The target is a DUF721 domain-containing protein from Fibrobacter: MFETKRTSNKSYTGNKVQDIQVLLERVLQKNHITEDINFKTISERFSEVVGPLLVGHVKPEKIDKNILVLKVANSALKFEMNLQKKAIIGKCNTLLGKPFIQGIRFV

The starting binder is a nanobody, numbered sequentially along its chain: EVQLVESGGGVVQPGGSLRLSCAASGFIISDYVMAWYRQAAGIERELIASIFISGYLLYVDSVKGRFTISRDNSENTMYLQMNSLRAEDTGLYYCARVYITDESSNYWGQGTLVTVSS

Predicted starting complex, target first:
Amino acid sequence: MFETKRTSNKSYTGNKVQDIQVLLERVLQKNHITEDINFKTISERFSEVVGPLLVGHVKPEKIDKNILVLKVANSALKFEMNLQKKAIIGKCNTLLGKPFIQGIRFV
Amino acid sequence: EVQLVESGGGVVQPGGSLRLSCAASGFIISDYVMAWYRQAAGIERELIASIFISGYLLYVDSVKGRFTISRDNSENTMYLQMNSLRAEDTGLYYCARVYITDESSNYWGQGTLVTVSS
């Protein structure tokens, strides 16, 4: 780390840390906005995602770090939904036009 | 290669019973979600009952309590027991191998006709 004409190493180190923190905050906020937009798309078209067999038994809750969280009230249906996980992920990503959803968590 | 053949349709009086069969070939039925659909004249084909891979069952409200879906994995055959039949149950009944996220990818049988005459 280089010092300028002034000798305060903490000042330049502090500025670098502040710059990194600002960049990190911008990335985190952009990711949250992206998750909200993609969640809205999936929620509005959820019947296309899970089909007529499941659309009244499963509710989308949120996207958390590329994981779609689905609420399923019945433990037997949770088991079945885990068998269908790959198909659901594929449909979500087709609707989004990109490989955004990387997994599903059933609650 | 995938084939679904429905049988057991016929004419029955209101309150009567019928048992439909769907013989599957070219795949193992317990590896897929299977369903029964029906189509009345002038109406789109509608889902009425499904059996999931785990054996979990779903029914639409209009048939719940009257119809029972089941499968016999040793015979590779799905069944629909229809009791307390009504005139509105008249139609073509199809079995399907279901692709949950895309009905256009379903495999269908040719259908078996059920007529409930008053």
């Amino acid at each position: 780390m280089f010092e300028t004409k002034r000798t305060s190493n903490k000042s330049y180190t502090g500025n670098k840390v502040q710059d990194i923190q600002v960049l990190l905050e911008r990335v985190l906020q952009k990711n949250h906005i992206t998750e909200d937009i993609n969640f809205k798309t999936i929620s509005e078209r959820f019947s296309e995602v899970v089909g007529p067999l499941l659309v009244g038994h499963v509710k989308p809750e949120k996207i958390d770090k590329n994981i779609l969280v689905l609420k399923v009230a019945n433990s037997a249906l949770k088991f079945e939904m885990n068998l269908q996980k790959k198909a659901i992920i594929g449909k979500c990503n087709t609707l989004l036009g990109k490989p955004f959803i990387q997994g599903i968590r059933f609650v | 290669e995938v084939q679904l053949v429905e049988s057991g349709g016929g004419v029955v009086q209101p309150g009567g019973s019928l048992r439909l069969s769907c013989a599957a070939s070219g795949f193992i039925i317990s590896d897929y979600v299977m369903a029964w659909y029906r189509q009345a004249a002038g109406i789109e084909r509608e889902l009425i009952a499904s059996i999931f891979i785990s054996g979990y069952l779903l029914y639409v409200d209009s048939v719940k309590g009257r119809f029972t879906i089941s499968r016999d994995n040793s015979e590779n055959t799905m069944y629909l027991q229809m009791n307390s039949l009504r005139a509105e149950d008249t139609g073509l009944y199809y079995c399907a191998r279901v692709y949950i996220t895309d009905e256009s990818s379903n495999y269908w049988g040719q259908g078996t006709l059920v007529t409930v005459s008053s």

Every structure and outcome here is a computed prediction, and nothing has been measured in a lab.

How does T to V at position 101, in the binder's CDR3, affect affinity for the target? Predicted affinity decreases. In the parent, meaning the best design so far, T101 rests against target V49, A87, I88 and K91 and makes a backbone hydrogen bond to K91. Valine has nearly the same shape, with a methyl in place of the hydroxyl, yet the mutant cannot be placed reliably on the target. The contacts do not explain the loss, and the substitution is dropped.

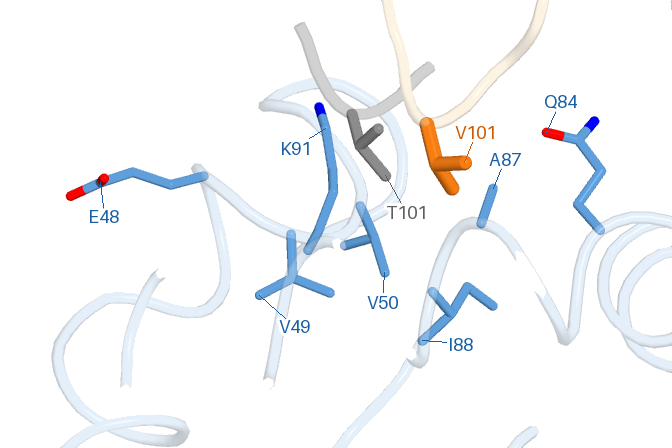
T to V at position 101, with the old side chain gray, the new one orange and target residues, including V49, A87, I88 and K91, blue. These views use one predicted model apiece and draw its polar contacts as dashes; the discussion ignores those that don't recur across predictions.

Does a mutant with I to K at position 53, S to N at position 54 and T to F at position 101 retain less affinity than the parent? No, it is predicted to retain about the same. In CDR2, K53 forms a salt bridge with target E80, while N54 loses the serine's hydrogen bonds to E80 and only grazes target A76. The binder shifts, and its large F101 ring reaches target V50, L54, M81, Q84, I88 and K91. Gains and losses may roughly cancel, and the parent stays.

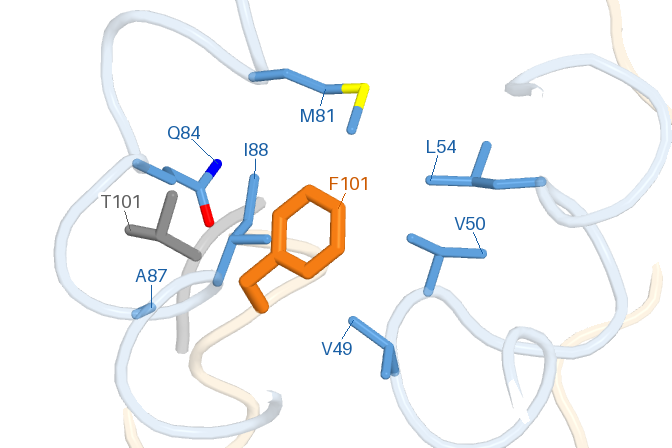
T to F at position 101 near target V50, L54, M81, Q84 and I88, with the old binder laid onto the new pose.

Suppose S to R at position 54 and Y to P at position 56 were present. Would the binder be poorer? Yes, it is predicted to be, so neither is kept. The parent's S54 hydrogen bonds to target E80, and its Y56 lies against target N74, A76 and L77. The mutant has no dependable pose. Arginine may crowd the serine's site, or proline may distort CDR2, but the two effects cannot be separated.

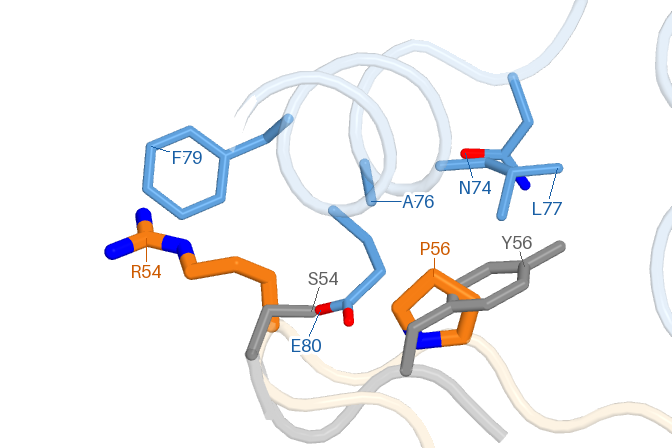
S to R at position 54 and Y to P at position 56, beside target N74, A76, L77, F79 and E80.

What is the effect of D to F at position 102 on affinity? Computed affinity falls, and the parent is retained. This CDR3 aspartate has no steady contact with the target, and the mutant's placement is uncertain. The exchange of a small charged group for a large nonpolar ring is drastic, but no lost contact accounts for the result.

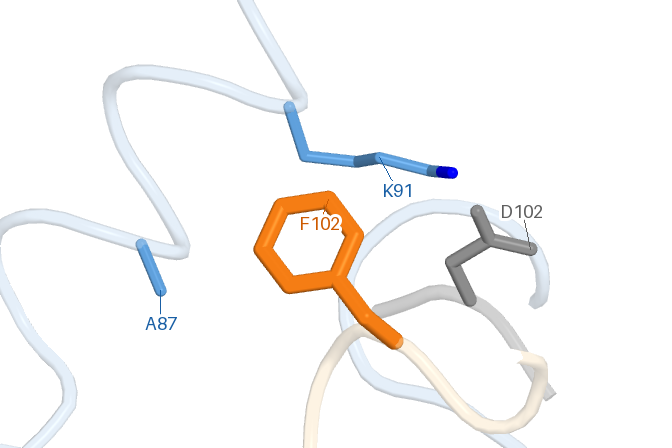
D to F at position 102, with target A87 and K91.

Does the mutant with Y to F at position 56 hold less affinity than the parent? No, its predicted affinity is about equal. F56 touches target N74, A76 and L77 just as the tyrosine does, and binder L58 picks up target L53. The tyrosine hydroxyl therefore seems dispensable, though with no clear gain the substitution is not adopted here.

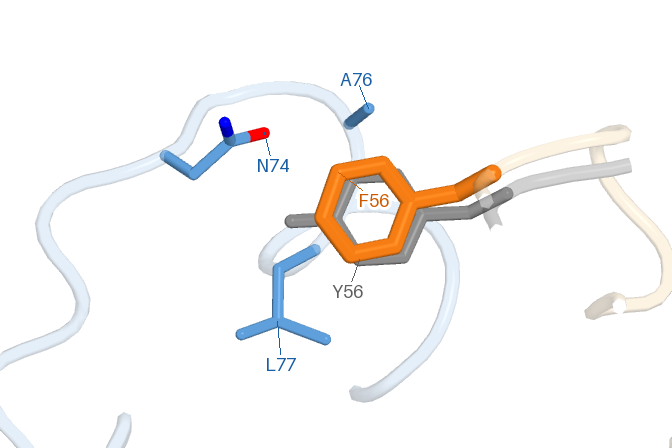
Y to F at position 56, with target N74, A76 and L77.

Suppose the binder carried F to N at position 52, I to R at position 100 and T to K at position 101. Would it bind more poorly? Yes, the prediction is weaker binding, and the parent stands. Binder F52 and I100 both lean on target L53 and L54, while T101 meets a largely nonpolar patch beside target K91. No convincing complex emerges for the mutant. Polar and charged groups plausibly suit these surfaces badly, although no single substitution can be blamed from this mutant.

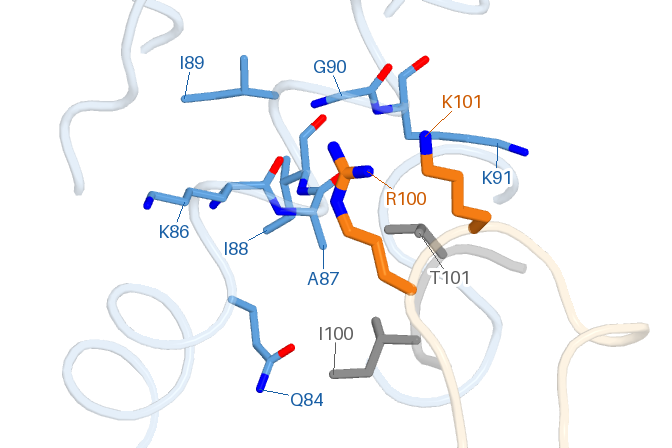
I to R at position 100 and T to K at position 101, laid onto the parent's pose near target Q84, A87, I88 and K91.

How does Y to V at position 56 change affinity? There is no discernible predicted effect. The short, branched valine still reaches target A76 but gives up the ring's contacts with N74 and L77. Those contacts appear not to be essential in this parent, which remains in place.

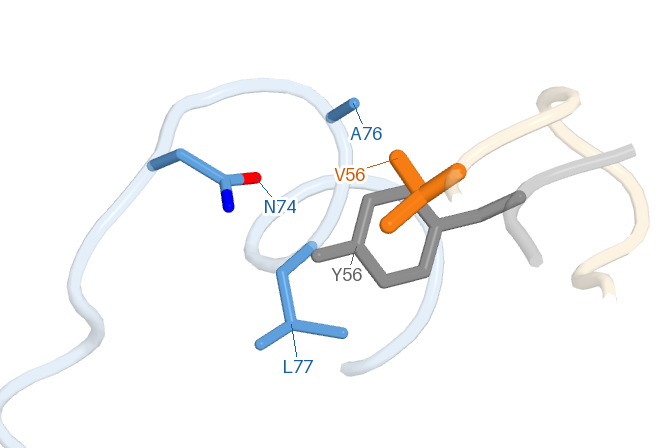
Y to V at position 56, next to target N74, A76 and L77.

Does a mutant with I to N at position 53 and L to H at position 58 retain less affinity? Yes, it is computed to retain less, and it is set aside. In the parent, I53 touches target L83 and makes a backbone hydrogen bond to E80, while L58 sits against target H57. The mutant has no trustworthy pose, so it is unclear whether the asparagine, the histidine or their combination is responsible.

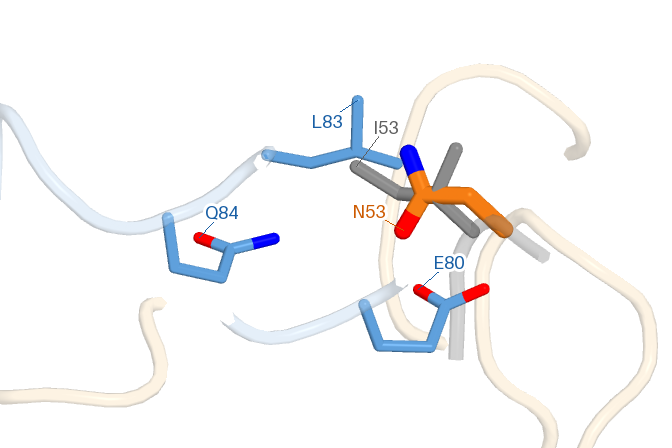
I to N at position 53, with target E80, L83 and Q84.

Suppose I to R at position 53, S to A at position 54 and T to V at position 101 came together. Would the binder be poorer? No, it is predicted to be about as good, and the parent is unchanged. R53 makes a salt bridge with target E80, while A54 lacks the serine's hydrogen bonds. Binder V101 and I100 gain backbone hydrogen bonds to target Q84, but some packing on target V50, P52 and L54 is lost. Since V101 alone is unfavorable, its effect seems to depend on the accompanying residues.

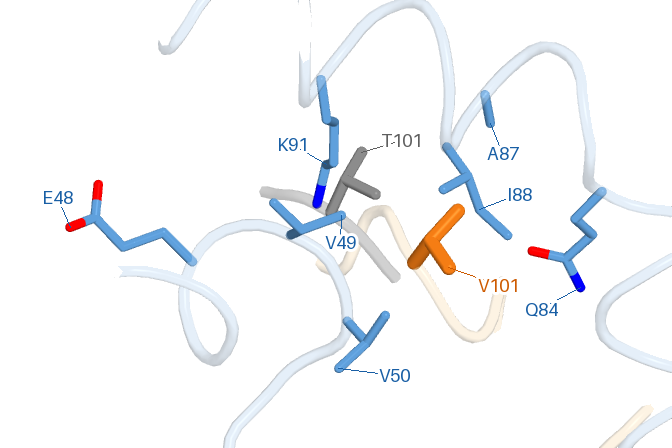
T to V at position 101, among target Q84, A87, I88 and K91.

What does Y to L at position 56 do to affinity? Modelled affinity decreases, so the tyrosine stays. Leucine might seem a fair match for target A76 and L77, but the mutant finds no reliable placement. Because both the larger phenylalanine and the smaller valine are tolerated, neither size nor hydrophobicity alone explains this.

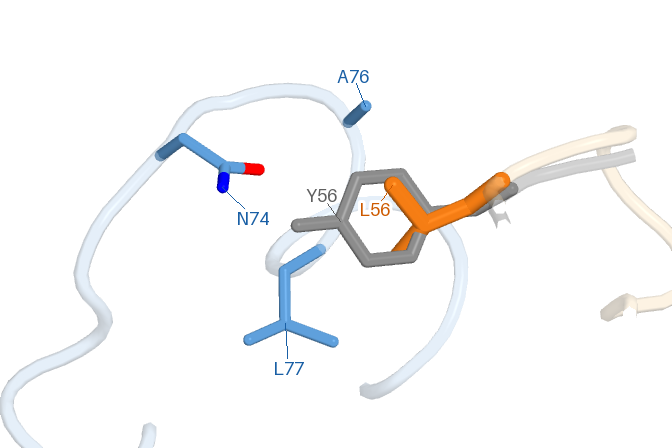
Y to L at position 56, beside target N74, A76 and L77.

Does F to N at position 52, on its own, leave less affinity than the parent has? Yes, less is predicted, and the substitution is rejected. The F52 ring spans target L53, L54 and E80, and without it the binder's position becomes uncertain. A small polar amide probably cannot cover the leucines as the ring does. This substitution is thus unfavorable even without the charged CDR3 residues that accompany it earlier.

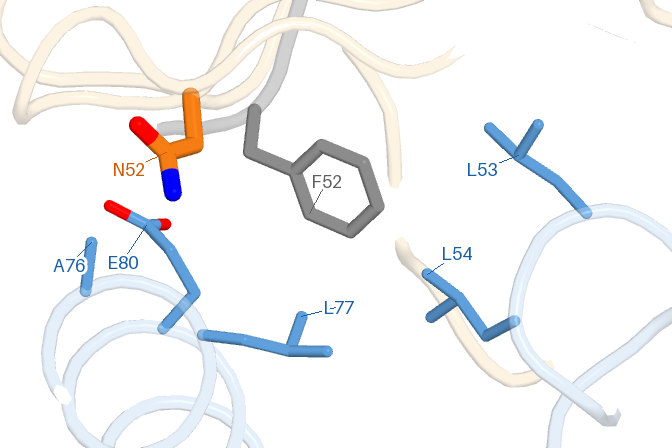
F to N at position 52, with target L53, L54, L77 and E80.

Suppose Y to T at position 56 and L to M at position 58 were introduced. Would binding suffer? Yes, it is expected to, and neither is carried forward. The parent's residues cover target N74, A76, L77 and H57, whereas the mutant has no well-defined pose. Changing both may loosen this side of CDR2, but their separate shares are unknown.

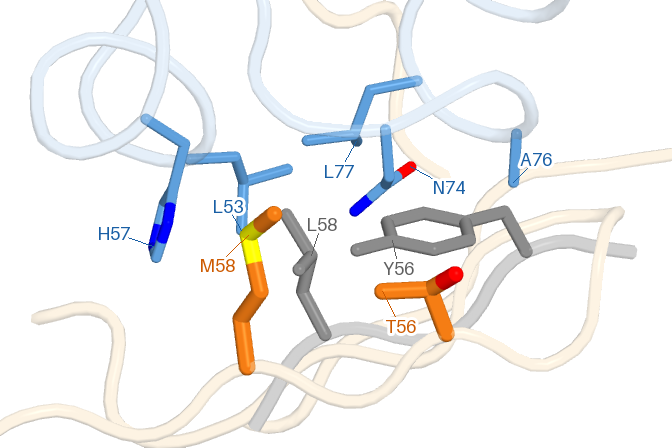
Y to T at position 56 and L to M at position 58, near target H57, N74, A76 and L77.

How is affinity affected by L to M at position 58, T to V at position 101 and S to E at position 104? It drops in the prediction, so the parent continues. Binder L58 meets target H57, T101 meets the helix around target A87, and S104 has no stable partner. The mutant cannot be positioned with confidence. V101 is unfavorable alone in this parent and could suffice, though the others may contribute.

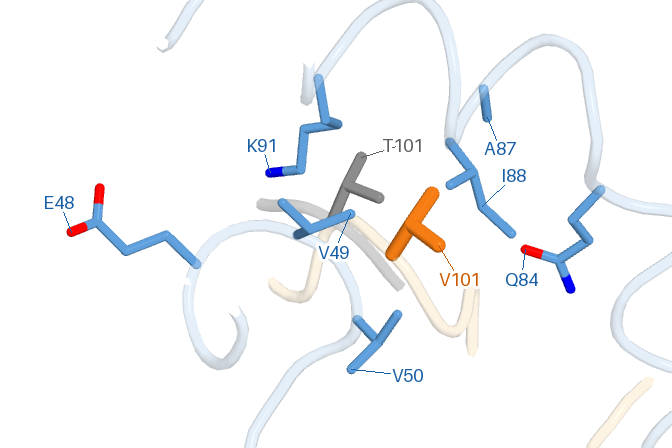
T to V at position 101, near target V49, A87, I88 and K91.

Does a mutant with I to W at position 53 and Y to M at position 56 keep less affinity? Yes, it is predicted to keep less, and it is discarded. Tryptophan may be too bulky where I53 meets target E80 and L83, or flexible methionine may sit poorly against target A76 and L77. Without a credible pose, both remain guesses.

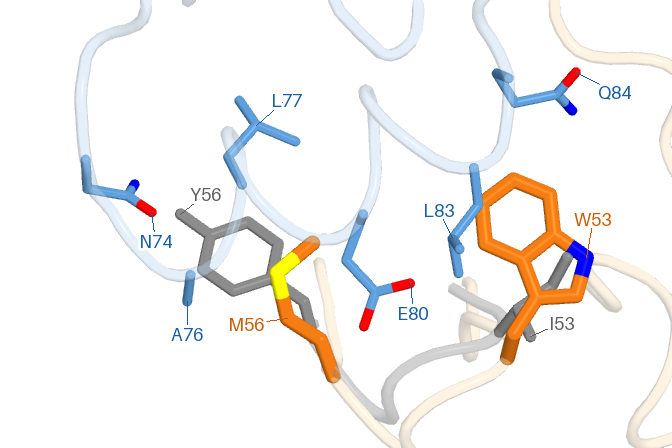
I to W at position 53 and Y to M at position 56, with target A76, L77, E80 and L83.

Suppose L to D at position 58 and I to P at position 100 were present. Would the binder be poorer? No, it is predicted to be better, and this mutant becomes the parent. Where L58 only rests against target H57, D58 hydrogen bonds to it. P100 keeps the isoleucine's contacts with target L54 and Q84 but gives up V50 and L53. Elsewhere, binder Y56 gains target H57 and T101 gains target V50, while CDR2 loses packing on target A76, F79 and L83. A carboxylate is a good partner for histidine, and proline may steady CDR3 by restricting its backbone, but neither substitution is tested alone.

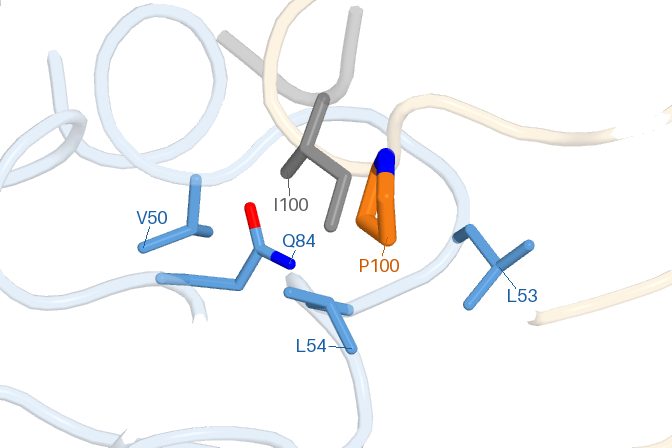
I to P at position 100, with target V50, L53, L54 and Q84.

What effect do I to L at position 53 and Y to D at position 56 have on affinity? Predicted affinity decreases sharply, and both are dropped. In the new parent, I53 makes a backbone hydrogen bond to target E80, and Y56 lies on target H57 and L77. The mutant yields no reliable complex. Aspartate would put a charge beside a nonpolar target residue and close to binder D58, a plausible cost, although leucine may also disturb the loop.

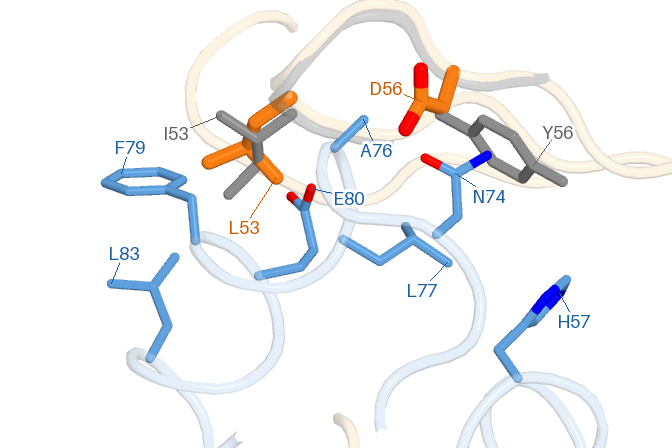
I to L at position 53 and Y to D at position 56, laid onto the parent's pose near target H57, L77, E80 and L83.

Does a mutant with Y to F at position 56, T to V at position 101 and E to P at position 103 retain less affinity than the parent? No, it is predicted to hold more, and all three are carried forward. F56 keeps target H57 and L77 and adds N74. V101 keeps target V50 and A87 and packs against Q84 and K91, though without the threonine's backbone hydrogen bond. P103 meets target P52 as the glutamate does, and binder framework residue L47 leaves target L53. Each substitution makes a contacting side chain less polar, which may lower the cost of burying it. None can take sole credit, but valine, unfavorable alone in the starting binder, now belongs to a favorable set.

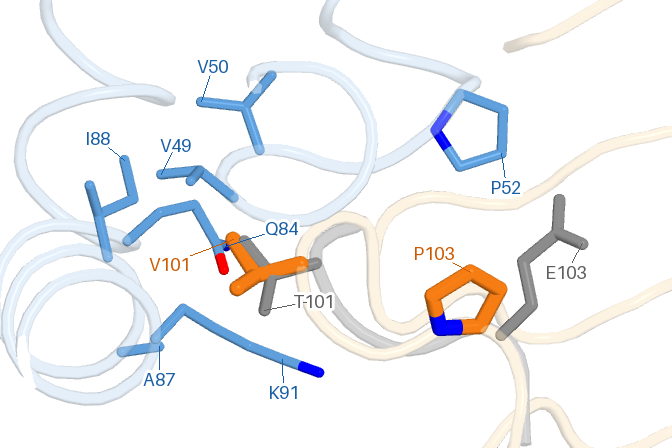
T to V at position 101 and E to P at position 103, with target V50, P52, Q84, A87 and K91.

Suppose D to F at position 102 were made in this parent. Would the binder be poorer? No, it is computed to be better, and the mutant becomes the parent. D102 only brushes target K91, whereas F102 lies against both A87 and K91, and binder V101 gains a backbone hydrogen bond to K91. The ring probably suits the alanine's methyl and the lysine's hydrocarbon stem. The same substitution is unfavorable in the starting binder, so the intervening changes, perhaps those in CDR3, seem to let the ring use this surface.

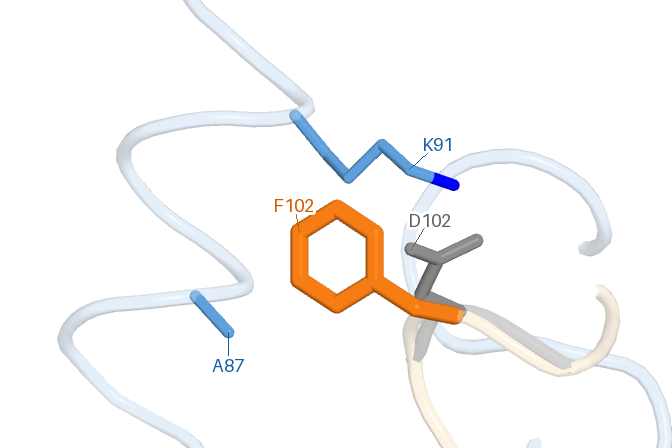
D to F at position 102, beside target A87 and K91.

How do S to Y at position 50, F to G at position 52 and V to I at position 98 affect affinity? Modelled affinity falls steeply, and the parent is kept. All three binder residues border target L53, S50 only lightly, and F52 also covers target L54, L77 and E80. The mutant has no dependable placement. Losing the ring is a likely cause, in line with the asparagine result, but larger residues at positions 50 and 98 may also crowd the site.

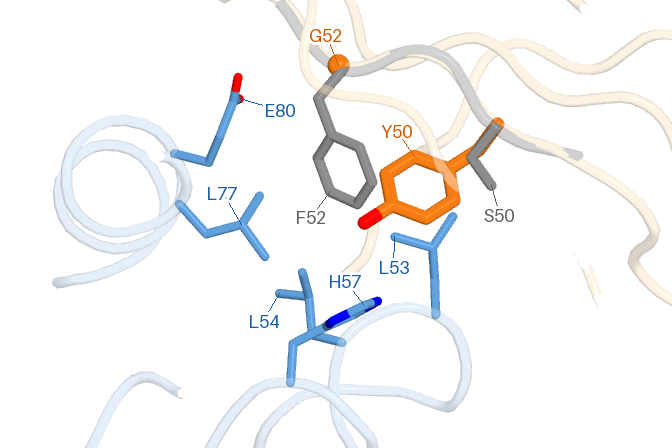
S to Y at position 50 and F to G at position 52, laid onto the parent's pose near target L53, L54, H57, L77 and E80.

The best design combines Y to F at position 56, L to D at position 58, I to P at position 100, T to V at position 101, D to F at position 102 and E to P at position 103. It is predicted to bind far better than the start, with moderate confidence in the modelled interface.

Its sequence is: EVQLVESGGGVVQPGGSLRLSCAASGFIISDYVMAWYRQAAGIERELIASIFISGFLDYVDSVKGRFTISRDNSENTMYLQMNSLRAEDTGLYYCARVYPVFPSSNYWGQGTLVTVSS

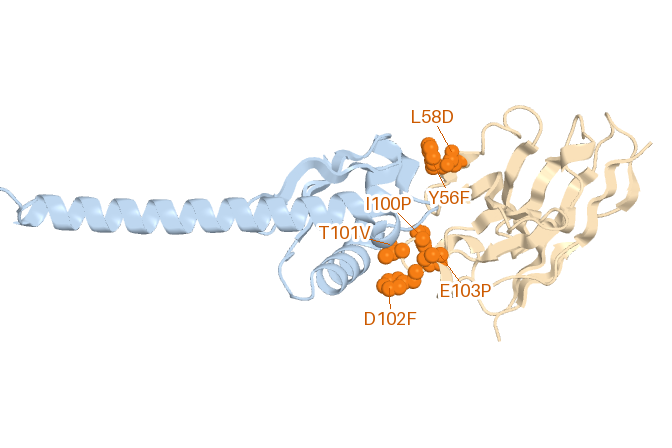
The whole final complex, with the target pale blue, the binder pale orange and the side chains that differ from the start as orange spheres.

Against this target, the predictions favor a largely nonpolar CDR2 and CDR3 surface with well-placed hydrogen bonds. In CDR2, they favor the F52 ring over target L53, L54 and L77, with binder V33 and V98 also meeting L53. Target E80 is served by hydrogen bonds from binder I53 and S54, and mutants offering a salt bridge instead do no better. Position 56 suits an aromatic ring, though valine is tolerated in the starting binder, and D58 supplies a polar partner for target H57. In CDR3, the favored run is P100, V101, F102 and P103, covering target V50, P52, L54, Q84, A87 and K91.

The predictions argue against a small or polar residue at position 52 and against leucine at position 56. Proline or aspartate at 56 and positive charges at 100 and 101 also look unfavorable, though they appear only in combinations. V101 and F102 are favored in the company of the other retained substitutions, and adding either alone to the starting binder lowers predicted affinity.